# Mutations in a minibinder against a Rap1a immunity protein domain

The target is the Rap1a immunity protein domain-containing protein from Bradyrhizobium sp. STM 3843.

Target sequence: MSARTFLDNYDKYGVPMQDFYEKMLGANENGMSWANAAIEVEGGVKLYCMPDSLALAPQQNVQILRQYVTDHPEHAKRPFGLVLLSALRETFPCPAGKRP

Starting minibinder, the first template: NKPLERITPEQAAEYKEVFRKILDGTVTEAELVKMLQEIGFSPGDIAMTAAALRSLKNRPGVTRKDLENLVRPIIGIAKDINEEIGEELERLLN

Computed backbone of the complex, before any changes:
């Protein structure tokens, strides 16, 4: 589903769907964190740089996605997982020279 | 499984019955998954919708509103795949 449809359904239909949408978004972020770790072990540049002490609550992932869609409405129809990655890259940028 | 370009009359009757069974609380996971696969839902979207169905089946006191909150998100996801298919499904549900 697109990021627009994710957010519209999350806001409109409530429980039980909100819980499953939060878990789906959290699973996507967790998968991205493993991909980031694998990139770093191989000497590559991380996709995003989240502080080591930070653990995002499920609702915070939703808010990160929502803020990005608000700021970049031209991306709203892209798959929600791809949009979440873009949102994390903007929210947690890596230091200069770590991205091409 | 490729996304549908259109719903046949046979599929329309079948999907209308699946929606009725969702709202009655009598749908099987196999019936739900079959419909979602035919429409062209991603494996992740199918898994989430099936998990929501299983959660409701394990809860006491499931309301009509809870079942509507399960089925109506399907329309938005179908519209992302093909707007015309999603609109036809919405008509079948209403």
């Amino acid at each position: 589903m697109s990021a627009r449809t994710f957010l519209d359904n999350y806001d409109k239909y409530g429980v039980p769907m909100q819980d499953f949408y939060e878990k789906m978004l959290g699973a996507n972020e967790n998968g991205m964190s493993w991909a980031n770790a694998a990139i770093e072990v191989e000497g590559g540049v991380k996709l995003y740089c989240m502080p080591d002490s930070l653990a995002l609550a499920p609702q915070q992932n939703v808010q990160i996605l929502r803020q990005y869609v608000t700021d970049h409405p031209e991306h709203a129809k892209r798959p929600f997982g791809l949009v979440l990655l873009s949102a994390l890259r903007e929210t947690f940028p890596c230091p200069a020279g770590k991205r091409p | 499984n490729k996304p549908l370009e259109r719903i046949t009359p046979e599929q329309a009757a079948e999907y209308k019955e699946v929606f009725r069974k969702i709202l009655d609380g009598t749908v099987t996971e196999a019936e739900l998954v079959k419909m979602l696969q035919e429409i062209g839902f991603s494996p992740g979207d199918i898994a989430m919708t099936a998990a929501a169905l299983r959660s409701l089946k394990n809860r006491p006191g499931v309301t009509r509103k809870d079942l509507e909150n399960l089925v109506r998100p399907i329309i938005g996801i179908a519209k992302d795949i093909n707007e015309e298919i999603g609109e036809e499904l919405e008509r079948l549900l209403n």

All structures and outcomes here are model predictions, and none comes from an experiment.

## Round 1: A51L, R59Y, P73A

Binder A51, in helix 3, rests against target F20, and loop residue R59 grazes target P16. In helix 4, P73 touches target N9 and Y13 and hydrogen-bonds to N9 through its backbone. Together, the mutations are predicted to be beneficial, and this design becomes the template.

L51 stays on target F20, Y59 lies against target P16 and hydrogen-bonds to D19, and A73 keeps the backbone bond and the Y13 contact. Binder M48 trades target Y21 for F80, while binder L70 reaches target M17. The tyrosine may anchor the loop, but its contribution is not isolated.

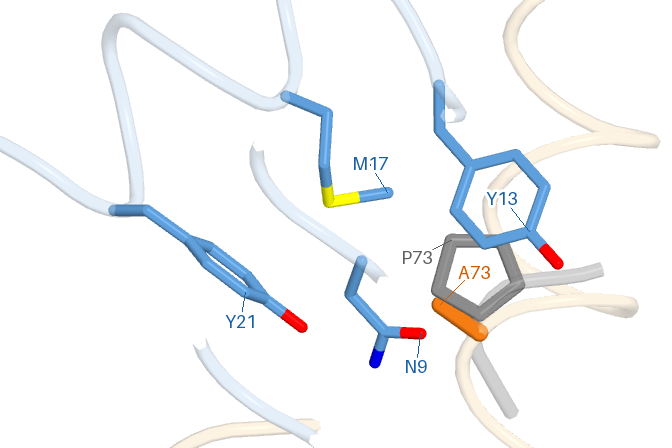
P73A beside target N9, Y13, M17 and Y21, with the old side chain gray, the new one orange and the target's residues blue. Here and below, any dashes link polar atoms that lie close in one sampled model; the discussion ignores those that don't recur across predictions.

## Round 2: M48Y, Y59D, D80F

Binder M48, in helix 3, sits among target M1, M24 and F80, and Y59 meets target P16 and D19. Binder D80, in helix 4, hydrogen-bonds to target S2 and T5. The variant comes out far behind in the prediction.

No reliable binding pose emerges. Plausibly, aspartate repels target D19, phenylalanine forfeits the side-chain hydrogen bonds, or tyrosine buries a hydroxyl without a partner.

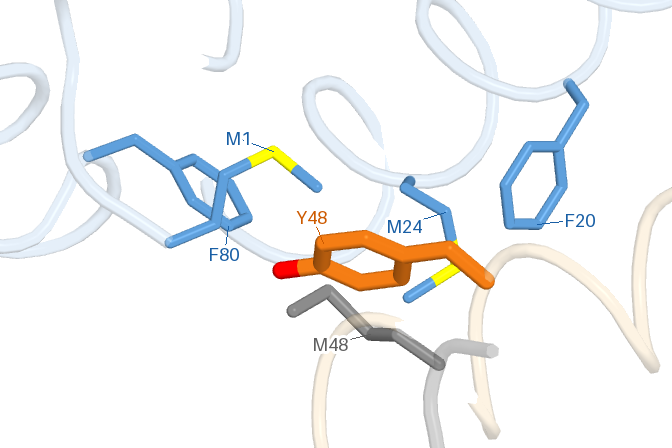
M48Y with target M1, F20, M24 and F80.

## Round 3: D45T, M48L, L51M, L70E

Binder D45, in helix 3, hydrogen-bonds to the backbone of target M1, and M48 occupies the adjoining hydrophobic pocket. L51 touches target F20, and L70, in helix 4, touches target M17. The predicted effect is strongly negative.

The binder's placement becomes uncertain. One suspect is L70E, which would put a charge against a nonpolar methionine.

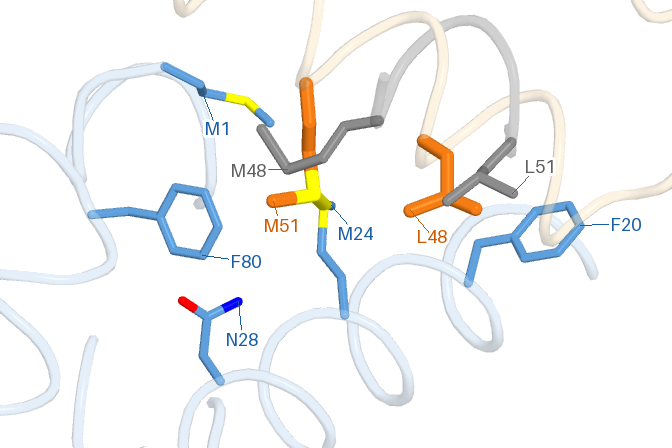
M48L and L51M near target M1, F20, M24 and F80.

## Round 4: D80E

Binder D80 hydrogen-bonds to target S2 and T5, including the S2 backbone. Lengthening it by one methylene is predicted to be neutral, and the template keeps aspartate.

Glutamate preserves those bonds and leans on S2 instead of T5, while binder A73 loses its bond to target N9. Either acid seems able to serve this polar site.

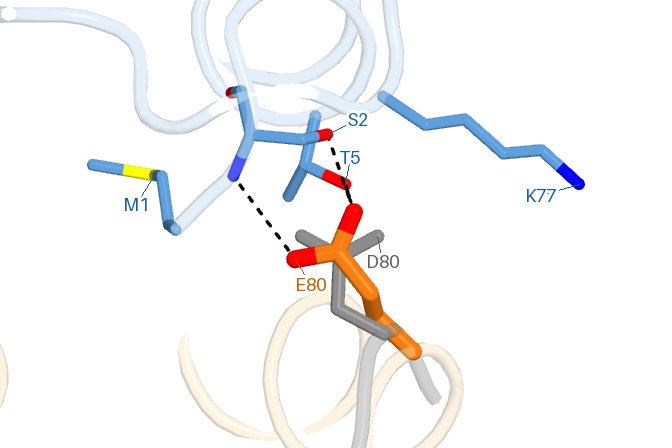
D80E alongside target M1, S2 and T5.

## Round 5: A52R, L56Q, A73S, I77T

In binder helix 3, A52 and L56 contact target F20 and P16, respectively. In helix 4, A73 meets target N9 and Y13, and I77 meets target M1. This set is predicted to destabilize the complex severely.

The new contacts cannot be assigned. Every mutation makes a nonpolar side chain polar or charged, which probably suits this largely hydrophobic surface poorly.

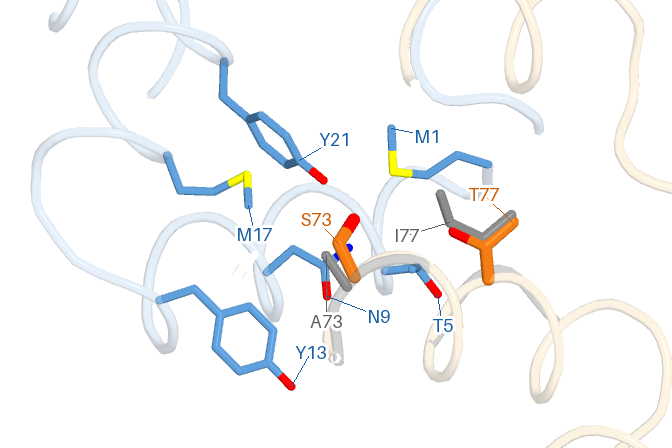
A73S and I77T overlaid on the template's pose, with target M1, N9, Y13 and M17.

## Round 6: L51A, A73K, I77E, D80E

Binder L51 covers target F20, A73 adjoins target Y13, I77 touches target M1, and D80 bonds to target S2 and T5. The variant is predicted to bind much worse.

It has no well-defined pose. Since D80E alone is neutral, likelier causes are the charges entering hydrophobic contacts at binder positions 73 and 77, perhaps compounded by the smaller side chain at 51.

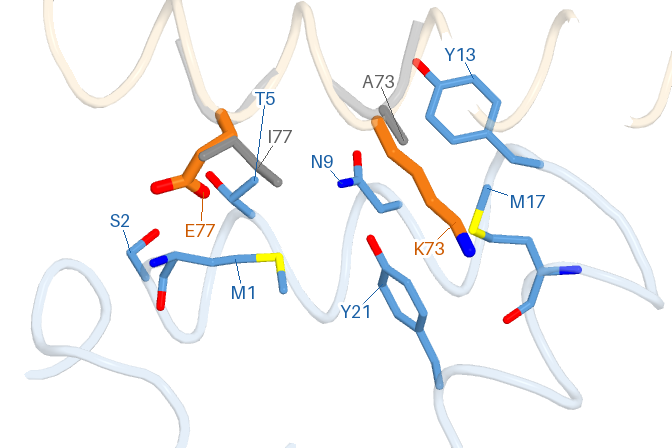
A73K and I77E superimposed on the template's pose, near target M1, N9, Y13 and M17.

## Round 7: N1S, E5P, A52V

Binder loop residues N1 and E5 make no persistent target contact, whereas A52 lies against target F20. The combination is predicted to be highly deleterious.

No dependable interface remains. A52V is the only mutation at a contact, so its branched side chain may crowd the F20 ring, although an indirect effect of the loop mutations is possible.

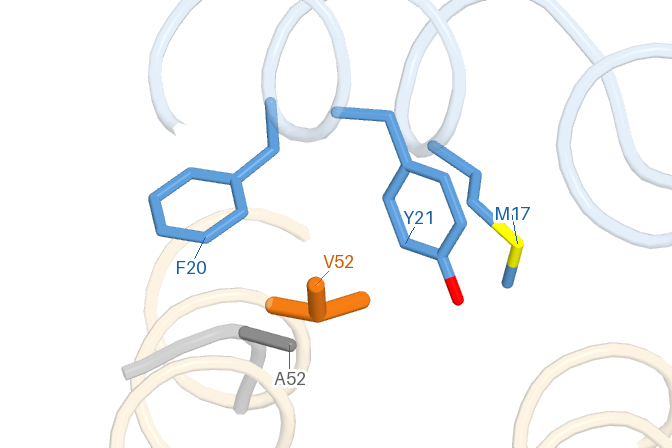
A52V facing target M17, F20 and Y21.

## Round 8: L51I, L70M, I77F

Binder L51, L70 and I77 touch target F20, M17 and M1, respectively, and all the replacements are hydrophobic. In the prediction, this design falls far behind the template.

Its binding mode is unresolved. Shape apparently matters as well as hydrophobicity, and the rigid ring at binder position 77 is one possible misfit.

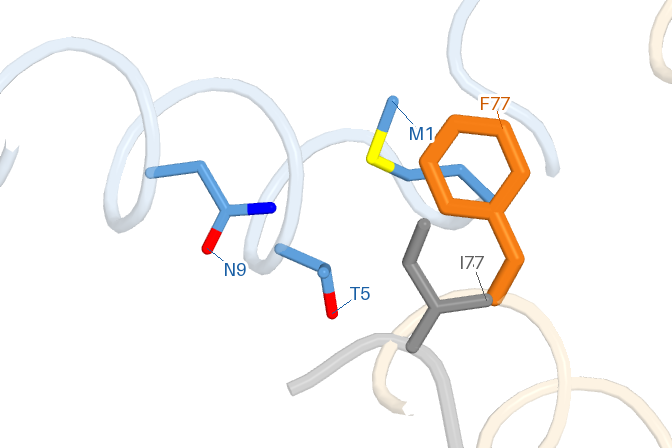
I77F next to target M1, T5 and N9.

## Round 9: G76S

Binder G76, in helix 4, only brushes target T5. Serine makes essentially no predicted difference, so glycine stays in the template.

S76 forms a hydrogen bond to target N9, but binder A73 loses its backbone bond to that same residue. The gain and loss may cancel.

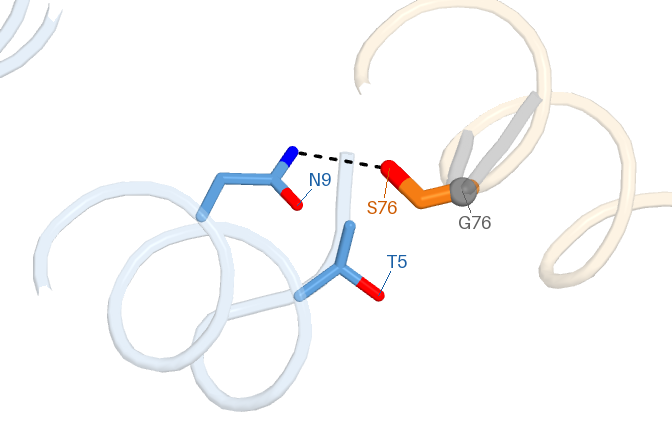
G76S with target T5 and N9.

## Round 10: M48Q, L70A, G76K

Binder M48 contacts target M1, M24 and F80, L70 contacts target M17, and G76 lies near target T5. These mutations have a large negative predicted effect.

The binder cannot be placed reliably. Glutamine may be too polar for the pocket, alanine too short to reach M17, or lysine too large for the space glycine leaves.

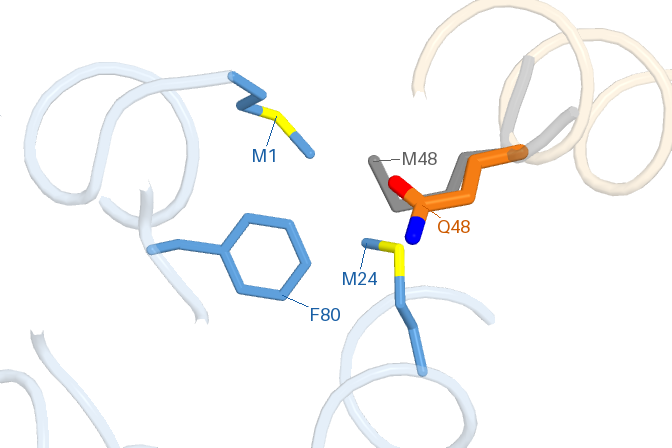
M48Q among target M1, M24 and F80.

## Round 11: D45R, M48I, L56K

Along binder helix 3, D45 bonds to the target M1 backbone, M48 sits in the pocket, and L56 rests on target P16. Much worse binding is predicted.

Without a trustworthy pose, the cause is uncertain. Arginine cannot accept a hydrogen bond as aspartate does, branched isoleucine may fit the pocket poorly, and lysine brings charge to a nonpolar contact.

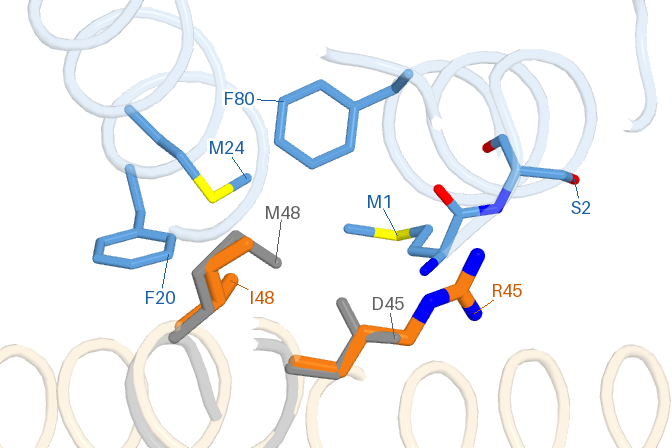
M48I and D45R placed on the template's pose, with target M1, S2, M24 and F80.

## Round 12: D45V, I77N, D80Y

These binder residues surround the target's N-terminus: D45 and I77 meet target M1, and D80 bonds to target S2 and T5. Replacing them is predicted to destabilize the complex greatly.

No clear arrangement emerges. The mutations remove both hydrogen-bonding carboxylates and make the hydrophobic contact polar, probably spoiling the chemical match to this end of the target.

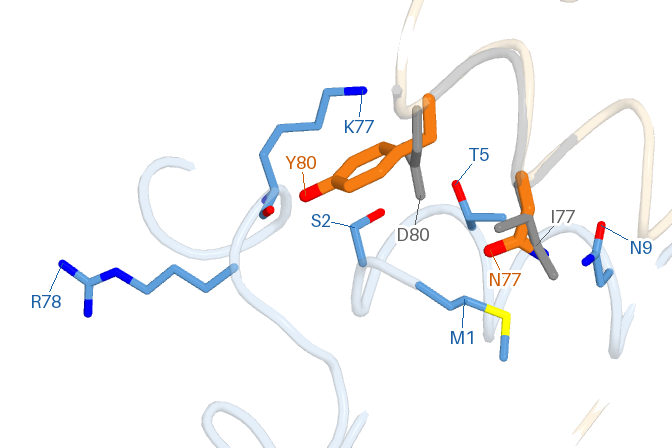
D80Y and I77N overlaid on the template's pose, beside target M1, S2, T5 and N9.

## Round 13: M48F

Binder M48 reaches target M1, M24 and F80 with a flexible side chain. Phenylalanine is predicted to stabilize the complex and joins the template.

F48 keeps those partners and adds target F6, F20 and Y21, while binder A73 gains target M17. The ring likely fills this aromatic and methionine-lined pocket more completely. Tyrosine, leucine, glutamine and isoleucine appear here only alongside other mutations, so their individual effects remain unknown.

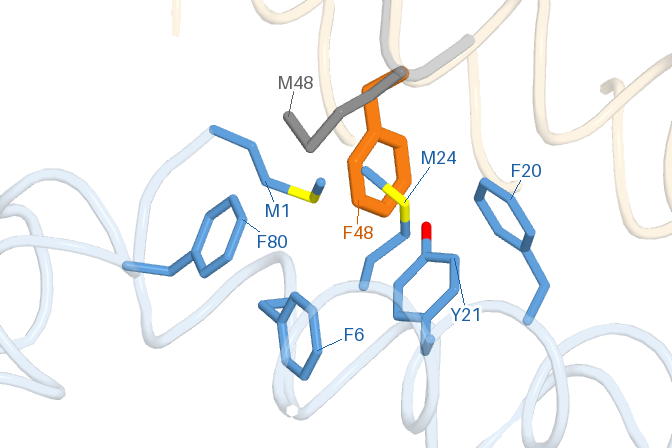
M48F amid target M1, F6, F20, Y21, M24 and F80.

## Round 14: D80E

In the template carrying F48, binder D80 still hydrogen-bonds to target S2 and T5. Glutamate comes out level in the prediction and is not adopted.

The bonds persist, its packing shifts from T5 to S2, and binder A73 loses touch with target M17. Again, the acid's length seems to matter little.

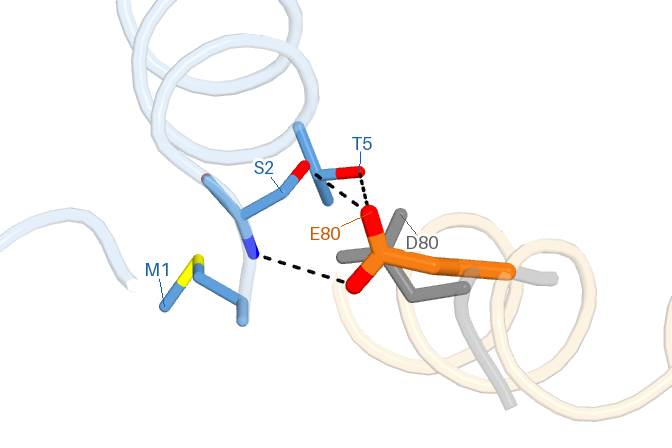
D80E near target M1, S2 and T5.

## Round 15: A52N, A73L, I77L

Binder A52 faces target F20, A73 nestles against target N9, Y13 and M17, and I77 touches target M1. The trio is predicted to be strongly deleterious.

The resulting interface is too uncertain to describe. Enlarging both alanines may hold the helices off the target, though the altered branching at binder position 77 could also contribute.

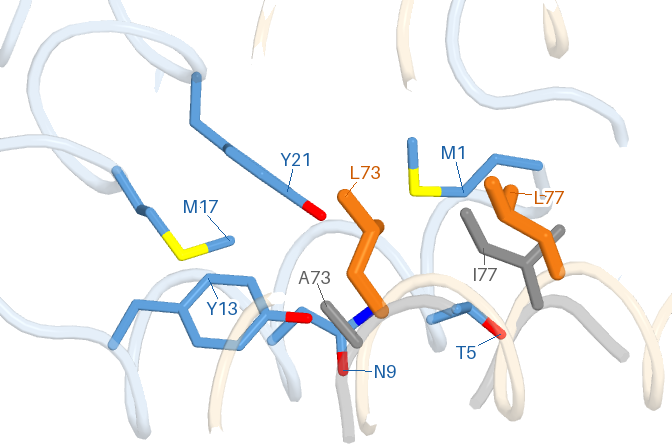
A73L and I77L with target M1, N9, Y13 and M17.

## Round 16: L23R, I46T, G76S, D80E

Binder L23, in helix 1, and I46, in helix 3, have no lasting target contact. G76 skims target T5, and D80 bonds to target S2 and T5. The variant comes out ahead in the prediction, and all four mutations are kept.

R23 and T46 remain outside the interface, S76 hydrogen-bonds to target N9, and E80 retains the aspartate's bonds. Binder L56 gains target M17, while binder A73 loses that contact and its N9 bond. The contacts do not explain the gain: G76S and D80E are each neutral in earlier rounds, so their combination or an indirect effect of the other mutations may be responsible.

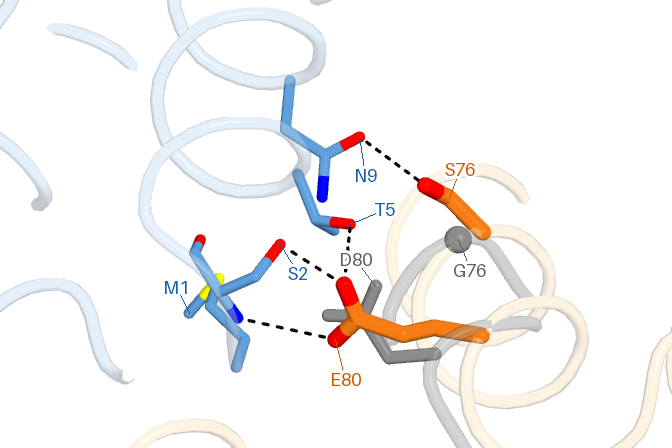
D80E and G76S beside target M1, S2, T5 and N9.

## The resulting design and the target's preferences

The best design comes from round 16 and is predicted to bind far better than the start, with a confidently modelled interface. It carries L23R, I46T, M48F, A51L, R59Y, P73A, G76S and D80E.

Final sequence: NKPLERITPEQAAEYKEVFRKIRDGTVTEAELVKMLQEIGFSPGDTAFTALALRSLKNYPGVTRKDLENLVRAIISIAKEINEEIGEELERLLN

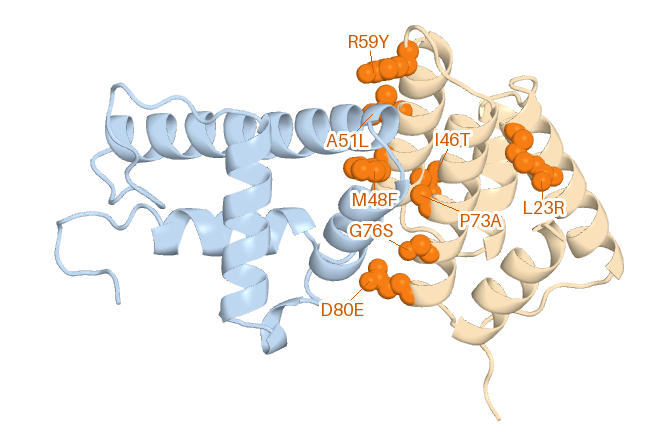
The whole final complex, with the target pale blue, the binder pale orange and side chains that differ from the start as orange spheres.

The predictions favor a closely fitted hydrophobic center on binder helices 3 and 4. The clearest preference is phenylalanine at 48, in the target pocket formed by M1, F6, F20, Y21, M24 and F80. Around it, binder L51 covers target F20, L56 covers target P16 and M17, L70 meets target M17, and I77 meets target M1. Small alanines appear to suit binder positions 52 and 73, opposite target F20 and Y13.

At the rim, the predictions favor hydrogen-bonding side chains on the binder: D45 for the target M1 backbone, Y59 for target D19, N69 for the target Y13 backbone, and either acid at 80 for target S2 and T5. Serine at 76 can engage target N9, but has no predicted benefit alone.

The predictions argue against polar or charged groups in the hydrophobic center, extra bulk at binder positions 52 and 73, replacement of I77, and removal of the acids at 45 and 80. Each of these cautions rests on combined mutations, so the cost of any single one remains an inference.